# Designing a nanobody against Campylobacter CtsX

The target is CtsX, a membrane protein of the Campylobacter transformation system.

Target sequence: MKIIYFKLLLCLSFMQAIDIENSTYDTALFYEKFILQPNYENALNLAKYFYQNKAYEEAIYWAIEANDFDLEQKEAWLIFINAKLKQGKYEHALKAKNEYEKLLGIDLE

Starting nanobody, numbered sequentially along the chain: QVQLVESGGGLVQAGGSLRLSCAASGYTSSIKFMGWYRQAPGKERELVAGISIRDGKTYYADSVKGRFTISRDNAKNTVYLQMNSLKPEDTAVYYCAALVVGETFSFYWGQGTQVTVSS

Backbone model:
Amino acid sequence: MKIIYFKLLLCLSFMQAIDIENSTYDTALFYEKFILQPNYENALNLAKYFYQNKAYEEAIYWAIEANDFDLEQKEAWLIFINAKLKQGKYEHALKAKNEYEKLLGIDLE
Amino acid sequence: QVQLVESGGGLVQAGGSLRLSCAASGYTSSIKFMGWYRQAPGKERELVAGISIRDGKTYYADSVKGRFTISRDNAKNTVYLQMNSLKPEDTAVYYCAALVVGETFSFYWGQGTQVTVSS
Repeated sequence: MKIIYFKLLLCLSFMQAIDIENSTYDTALFYEKFILQPNYENALNLAKYFYQNKAYEEAIYWAIEANDFDLEQKEAWLIFINAKLKQGKYEHALKAKNEYEKLLGIDLE
Repeated sequence: QVQLVESGGGLVQAGGSLRLSCAASGYTSSIKFMGWYRQAPGKERELVAGISIRDGKTYYADSVKGRFTISRDNAKNTVYLQMNSLKPEDTAVYYCAALVVGETFSFYWGQGTQVTVSS
């Protein structure tokens, strides 16, 4: 069982590498950068990538991950807010904007 | 839901020290930031000190840098504010605050604890 499972994992890894080269190359590059160096910029780049590709749930996830590295920086908050707007979740977007203003005592307008 | 319980406020002479404590309970795994805000009569509530939960980065208002220290007990979801070299200008109600993420971001607030610094 363990050997068969290991061979299946190797096969799946090879198939993922082919997908990366042929169809999902940009996604794999952004993930690799974050894995090698987990930080605000690399999490933010994942959030931007998913937002630009209209993957708003993923953009929100990575905007929150970016906030875990540097909560005060505006750009991850803006991706979160704009992704919520694109999902039609206007009350969530407005709440997030207001809460960010309370965090720093600034107006994002 | 997150509940915040403050303690440690009181009356102290200028130059003295106090230590505030805030314990969080409830859905604490979604807390991203904990901190202390204060509000003096006739003034807006202002950030005093805070800490990002995941990376431990600390934030201080310029008026308290070098005098106040925020710290966190990771195991208990409790934050502390050590306030040294207190000034009459530090007199305010001090509120513990937690920023929580769920469907969106929300601040939760404690009831507040009075700090009074006499000259």

All structures and binding outcomes here are computational predictions, not measurements.

## CDR3 and accompanying CDR2 positions

In the starting binder, Ser106 grazes target Lys95 and Glu99, while Phe107 rests against target Glu99, Lys102 and Leu103. What is the effect on affinity of changing Ser106 to Leu and Phe107 to Leu?

Prediction: Affinity decreases, and the starting design remains the current lead. Leu106 meets target Lys95, and Leu107 keeps the ring's partners. Leucine may fill that space less well, but the two changes cannot be separated here.

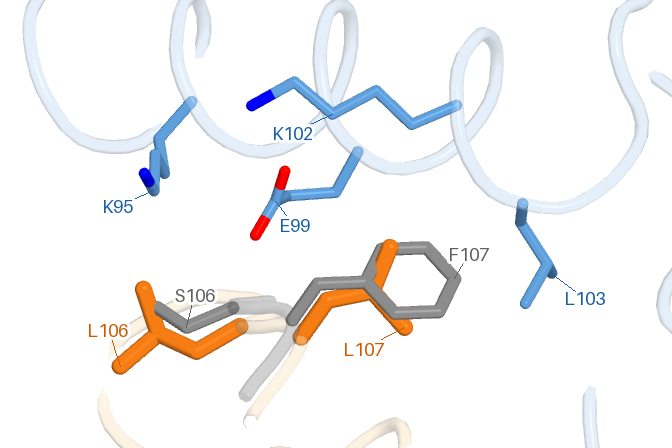
Ser106 to Leu and Phe107 to Leu, with old side chains gray, new ones orange, and target Lys95, Glu99, Lys102 and Leu103 blue. The close-ups each come from a single predicted structure, whose polar contacts are dashed; the text counts only contacts that most of the models share.

Binder Glu103 forms a salt bridge and a backbone hydrogen bond with target Lys84 and touches target His92. Which direction does affinity move when Glu103 to Gly is paired with Ser106 to Thr?

Prediction: Sharply downward. No reliable binding pose emerges. Glycine cannot form the salt bridge and may loosen the loop, though threonine could also be responsible.

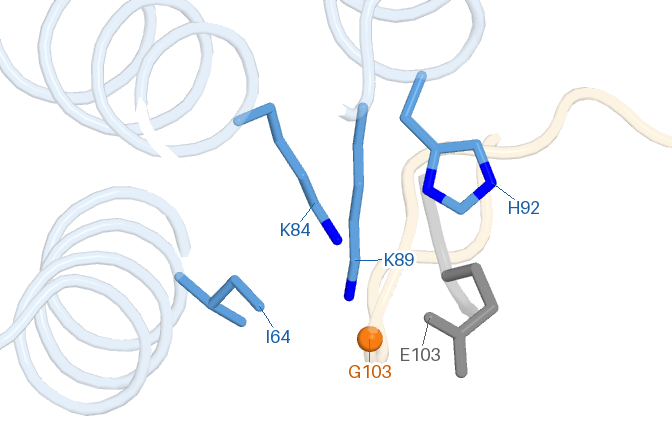
Glu103 to Gly, with target Ile64, Lys84, Lys89 and His92.

At the same two binder positions, beside target Lys84 and Lys95, which direction does binding move with Glu103 to Ser and Ser106 to Tyr?

Prediction: Far downward. The binder shifts, with Ser103 hydrogen bonding to target Glu58 and Tyr106 lying against target Tyr61. These contacts apparently cannot make up for lost ones, including CDR2 salt bridges to target Glu65 and Glu72.

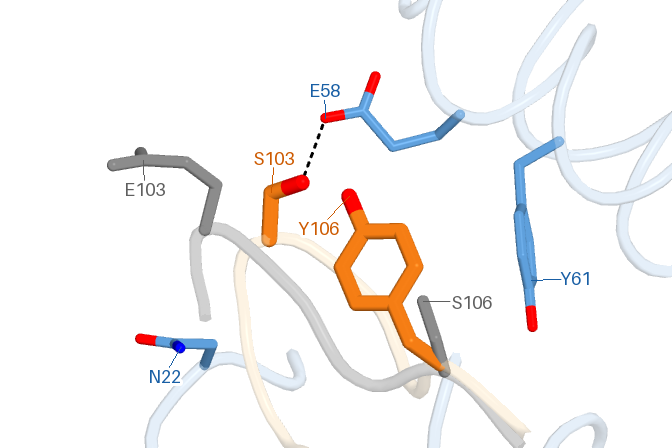
Glu103 to Ser and Ser106 to Tyr, binders superimposed, with target Asn22, Glu58 and Tyr61.

Binder Phe105 nestles against target Trp77, Phe80 and Glu99. How does Phe105 to Gln affect affinity?

Prediction: Affinity decreases greatly. The mutant cannot be placed with confidence, probably because a flexible, polar amide is a poor substitute for a ring between aromatic side chains.

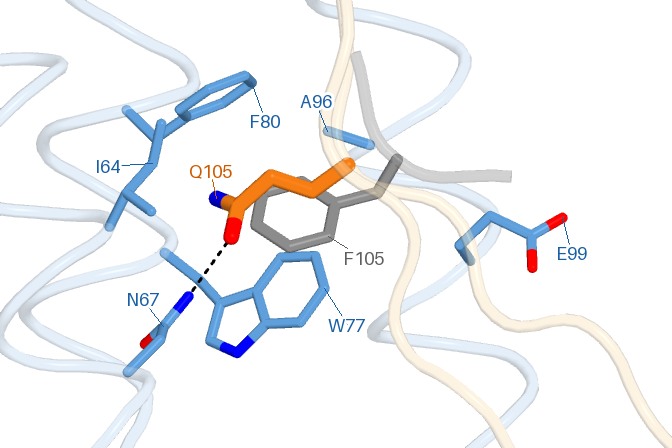
Phe105 to Gln, with target Trp77, Phe80 and Glu99.

In CDR2, binder Tyr59 leans on target Glu72, while CDR3's Glu103 pairs with target Lys84. Which way does affinity move with Tyr59 to Trp and Glu103 to Gln?

Prediction: Steeply downward. The binder adopts a different pose, with Trp59 on target Phe14, Ala17 and Ile18, and Gln103 lacking a steady partner. Either the added bulk or the lost charge could disfavor the original arrangement.

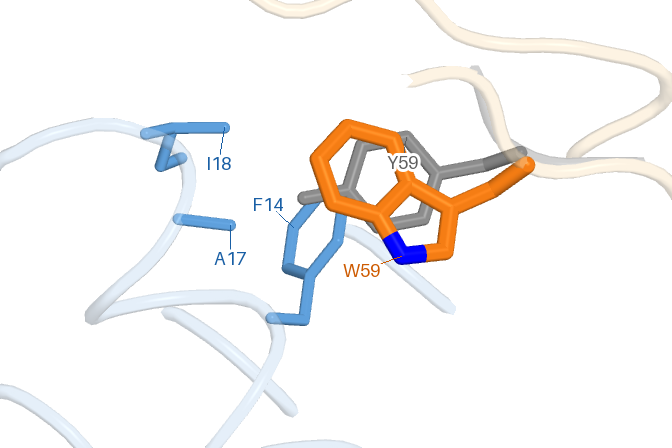
Tyr59 to Trp, binders superimposed, with target Phe14, Ala17 and Ile18.

Binder Arg54 forms salt bridges with target Glu65 and Asp68. Binder Thr104 fits among target Phe80, His92 and Lys95, hydrogen bonding to the histidine's backbone. Which direction does binding move with Arg54 to Lys and Thr104 to Tyr?

Prediction: Strongly downward, with no dependable pose. Tyrosine may be too large for threonine's niche, and lysine may not reproduce arginine's pairing, but neither is tested alone.

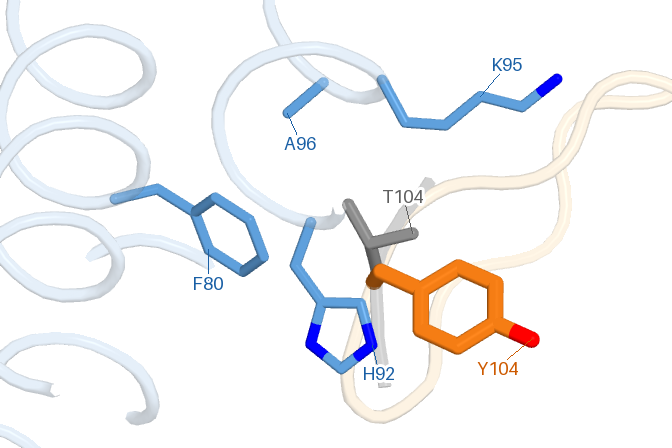
Thr104 to Tyr, overlaid on the current lead's pose, with target Phe80, His92, Lys95 and Ala96.

Binder Phe107 covers target Lys102 and Leu103, and its backbone hydrogen bonds to target Glu99. What does Phe107 to Arg do to affinity?

Prediction: Affinity drops greatly, and the binder's placement becomes uncertain. Despite the nearby glutamate, this surface seems to favor a flat, nonpolar ring over a positive charge, which target Lys102 could repel.

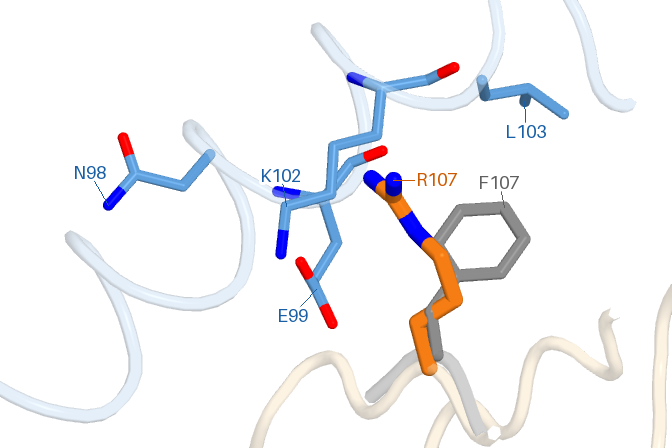
Phe107 to Arg, overlaid on the current lead's pose, with target Glu99, Lys102 and Leu103.

## CDR1 and CDR2 near target Leu71 and Glu72

In CDR1, binder Phe33 lies against target Leu71 and Leu103. Which direction does affinity move with Phe33 to Ser?

Prediction: Far downward. Ser33 only brushes the two leucines and is probably too short and polar to cover them, although binder Leu99 gains contact with target Leu103.

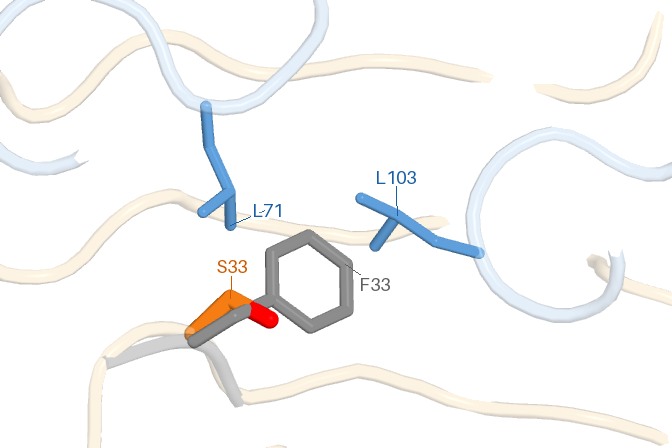
Phe33 to Ser, with target Leu71 and Leu103.

Binder Ser52, in CDR2, lightly touches target Leu71, one of the leucines under binder Phe33. Which way does binding move with Phe33 to Arg and Ser52 to Ala?

Prediction: Upward, and this mutant becomes the current lead. Arg33 keeps both leucine contacts, adding a salt bridge to target Glu72 and a hydrogen bond to the backbone of target Leu103. Binder Lys57 loses its bridge to that glutamate, and Ala52 has no stable contact. Arginine plausibly suits this spot by combining a nonpolar stem with a charged tip, though this pair alone cannot assign credit.

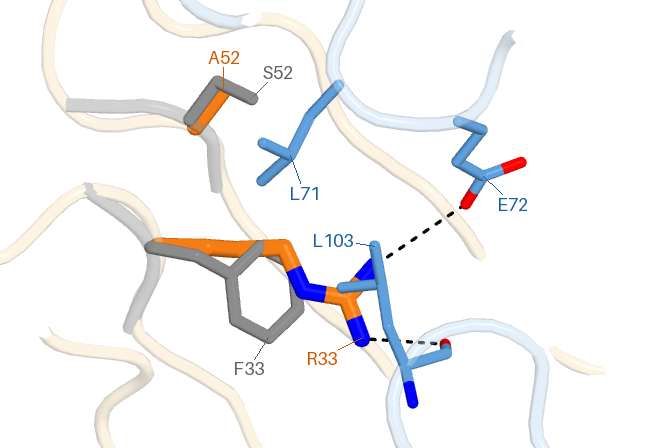
Phe33 to Arg and Ser52 to Ala, with target Leu71, Glu72 and Leu103.

With Arg33 and Ala52 in place, binder Tyr59 still rests on target Glu72. What is the effect of Tyr59 to Gln on affinity?

Prediction: Affinity decreases sharply. Gln59 hydrogen bonds to target Glu72, but binder Arg33 loses its hydrogen bond to target Leu103, and binder Leu99 trades that leucine for target Leu71. The ring may help organize neighboring contacts.

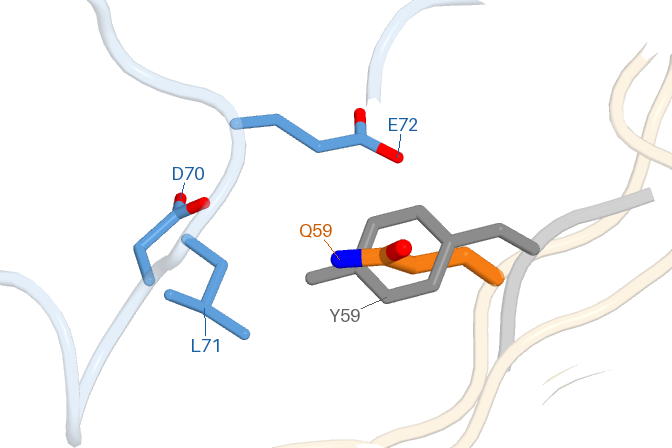
Tyr59 to Gln, with target Asp70, Leu71 and Glu72.

Which direction does affinity move with binder Tyr59 to Phe, which removes only the hydroxyl from the ring beside target Glu72?

Prediction: Downward. Phe59 still lies on the glutamate, and no lost contact explains the decline. The milder result compared with glutamine suggests that both ring and hydroxyl contribute.

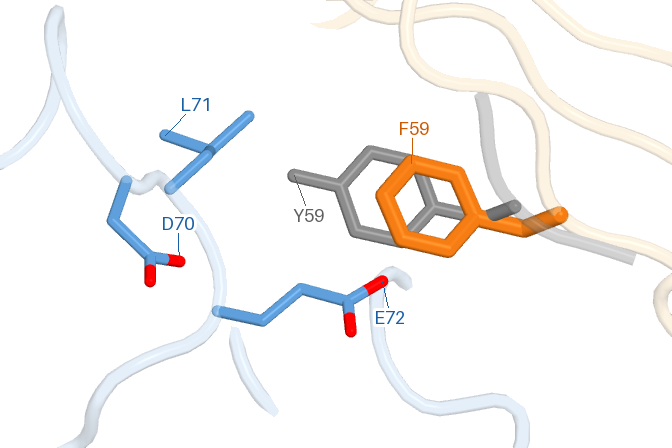
Tyr59 to Phe, with target Asp70, Leu71 and Glu72.

## CDR3 against the target helices

Binder Arg54 pairs with target Glu65 and Asp68 and now touches target Phe69, while binder Phe105 sits against target Trp77, Phe80 and Glu99. Which way does binding move with Arg54 to Gln and Phe105 to Leu?

Prediction: Steeply downward, without a trustworthy pose. The mutant gives up both a charge facing acidic residues and a ring facing aromatic ones, and either loss could matter.

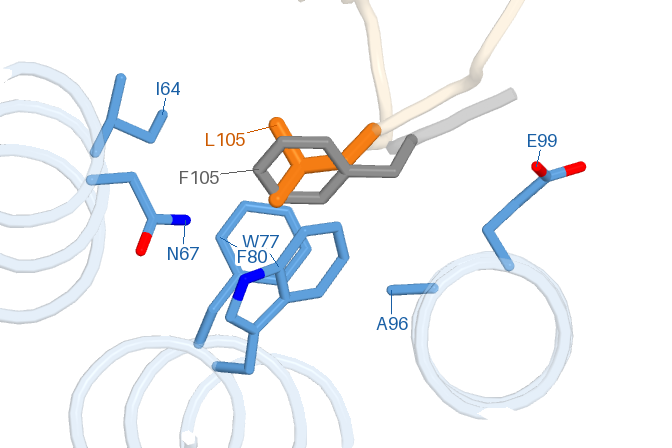
Phe105 to Leu, with target Trp77, Phe80 and Glu99.

At that same patch of target Trp77, Phe80 and Glu99, how does binder Phe105 to Pro affect affinity?

Prediction: Affinity decreases greatly. Pro105 keeps those partners and adds target Ala96, but binder Val101 leaves target Ile64, binder Glu103 leaves target His92, and binder Arg54 loses its bridge to target Glu65. Proline's constrained backbone probably distorts the loop.

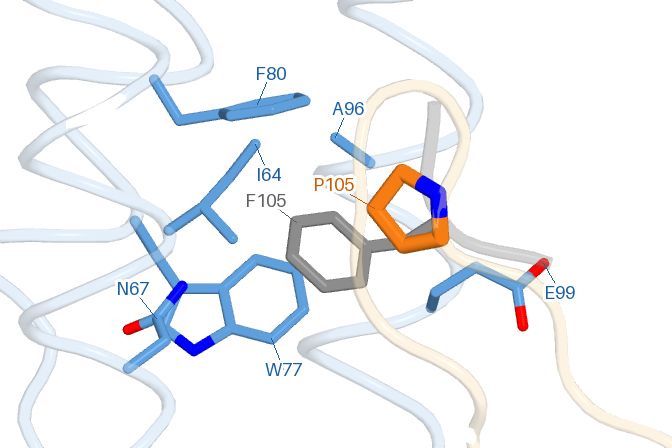
Phe105 to Pro, with target Ile64, Trp77, Phe80 and Ala96.

Binder Arg33 engages target Leu71, Glu72 and Leu103, while binder Phe105 occupies the aromatic patch. Which direction does affinity move with Arg33 to Ala and Phe105 to Tyr?

Prediction: Downward. Ala33 merely grazes target Leu71. Tyr105 contacts target Ile64, Trp77 and Phe80 and hydrogen bonds to target Asn67. Losing arginine's contacts is a plausible cause, but tyrosine's own effect remains unknown.

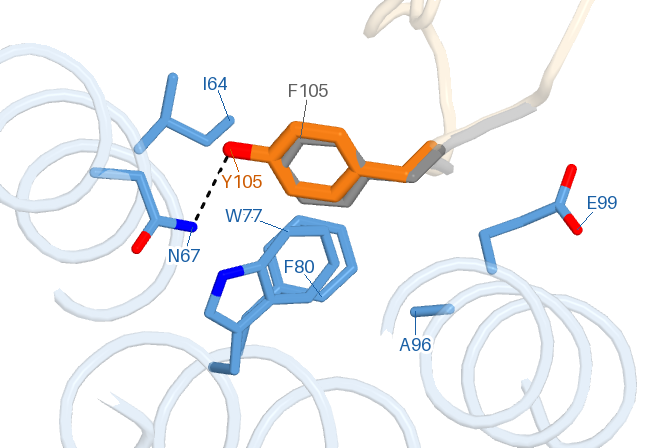
Phe105 to Tyr, with target Ile64, Asn67, Trp77 and Phe80.

Binder Phe107 still lies across target Glu99, Lys102 and Leu103. Which way does binding move with Phe107 to Leu alone?

Prediction: Far downward. No convincing pose is found, suggesting that nonpolar character is not enough without the ring. The earlier mutant containing Leu107 keeps a pose, but it also differs at binder positions 33, 52 and 106, so context may matter.

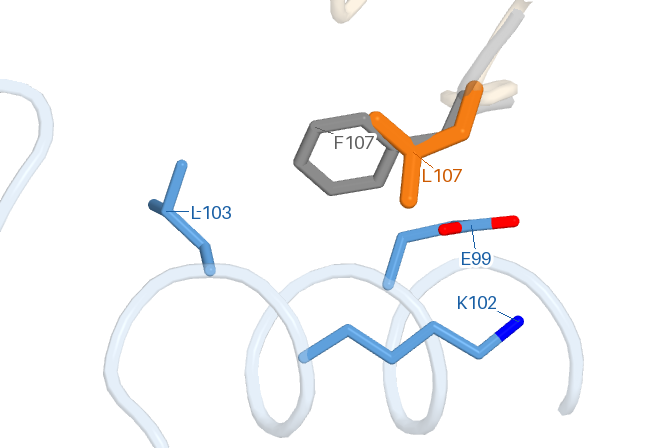
Phe107 to Leu, with target Glu99, Lys102 and Leu103.

## CDR2 and the CDR3 edge near target Lys95

Binder Ala52 has no steady partner on the target. What is the effect on affinity of changing Ala52 to Ser?

Prediction: Affinity increases, and this mutant, retaining Arg33, becomes the current lead. Ser52 settles against target Leu71, perhaps giving a closer fit, while binder Arg54 loses contact with target Phe69. This points to Arg33 as the source of the earlier predicted gain.

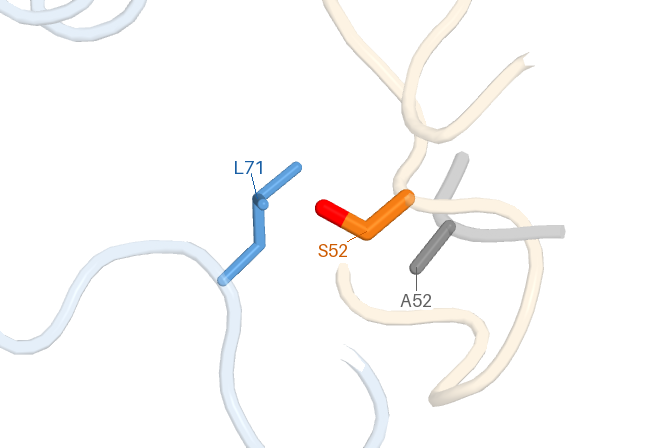
Ala52 to Ser, with target Leu71.

In the current lead, binder Tyr59 only skims target Glu72. Which direction does affinity move with Tyr59 to Gln in this setting?

Prediction: Downward. Gln59 makes glancing contact with target Glu72, Leu103 and Leu104. Binder Tyr37 parts from target Leu108, and binder Phe105 from target Glu99. Although binder Arg54 and Leu99 gain contacts, tyrosine again seems to support the interface indirectly.

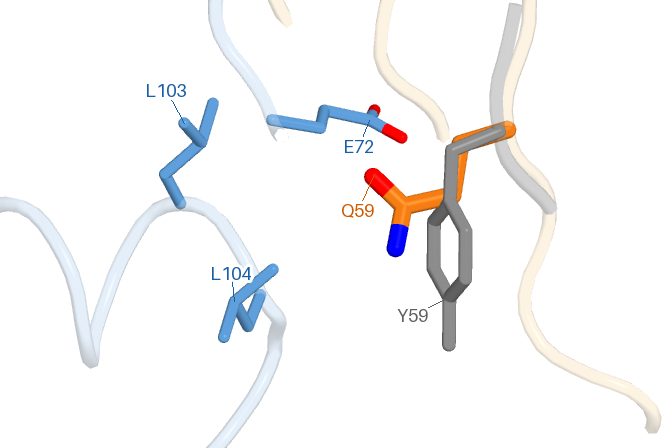
Tyr59 to Gln, with target Glu72, Leu103 and Leu104.

Binder Ser106 scarcely reaches target Lys95 and Glu99. Which way does binding move with Ser106 to Thr alone?

Prediction: Sharply downward. Thr106 presses on target Lys95, and contacts shift elsewhere. Some are gained, but binder framework residues Tyr37 and Leu47 lose target Leu108 and Gly105, respectively. The extra methyl group may nudge the loop and alter how the binder sits.

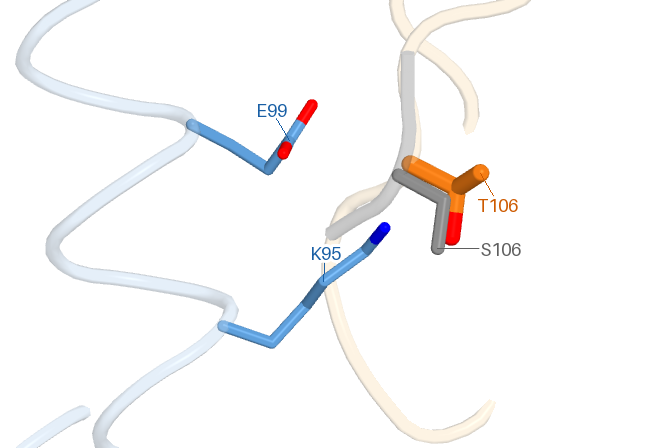
Ser106 to Thr, with target Lys95 and Glu99.

Binder Lys57 forms a salt bridge with target Asp70, and binder Tyr59 brushes target Glu72. How do Lys57 to Glu and Tyr59 to Leu affect affinity?

Prediction: Affinity decreases greatly, and no pose is well supported. Glu57 would probably be repelled by the acidic target loop, though removing the tyrosine may contribute too.

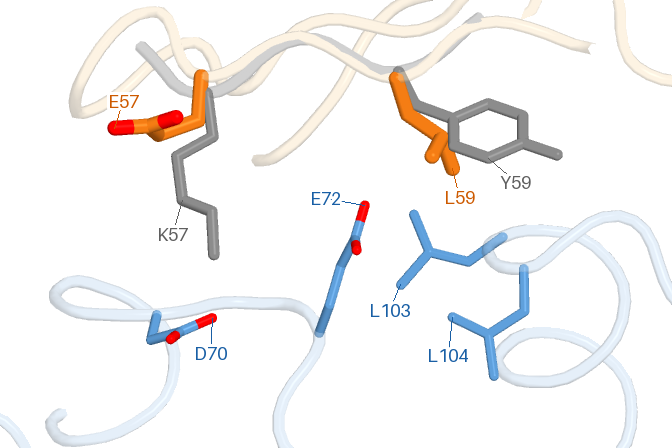
Lys57 to Glu and Tyr59 to Leu, overlaid on the current lead's pose, with target Asp70, Glu72, Leu103 and Leu104.

## The whole interface

The best design differs from the start only by Phe33 to Arg and is predicted to bind better, with a confidently modelled interface.

Final sequence: QVQLVESGGGLVQAGGSLRLSCAASGYTSSIKRMGWYRQAPGKERELVAGISIRDGKTYYADSVKGRFTISRDNAKNTVYLQMNSLKPEDTAVYYCAALVVGETFSFYWGQGTQVTVSS

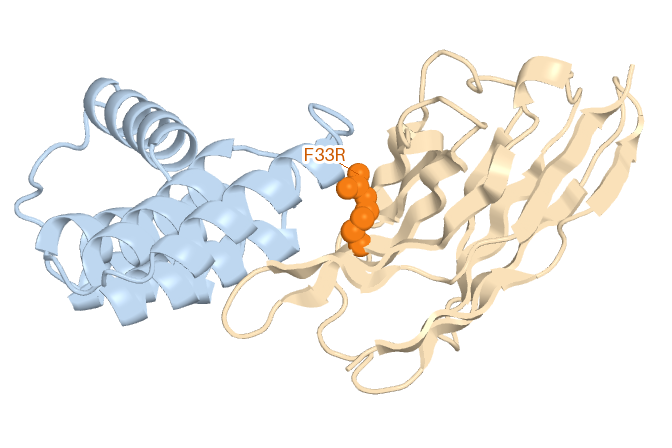
The final complex, with the target pale blue, the binder pale orange and the Phe33 to Arg change as orange spheres.

The predictions favor a binder whose CDR3 presents aromatic rings: Phe105 against target Trp77 and Phe80, and Phe107 against target Glu99, Lys102 and Leu103. Nearby, the preferred design keeps Glu103 beside target Lys84 and a compact Thr104 beside target His92, although neither is changed in isolation. Binder position 106 fares best as a small serine.

At binder position 33, the predictions favor arginine, which covers target Leu71 and Leu103 while reaching target Glu72. In CDR2 they favor Ser52 and Tyr59 and, on the weaker evidence of paired changes, positive Arg54 and Lys57 facing target Asp68 and Asp70.

They argue against nonaromatic residues at binder positions 105 and 107, short side chains at 33, and probably added negative charge facing the target's acidic loop. Even conservative changes at lightly touching binder positions, such as 59 and 106, can lower predicted affinity.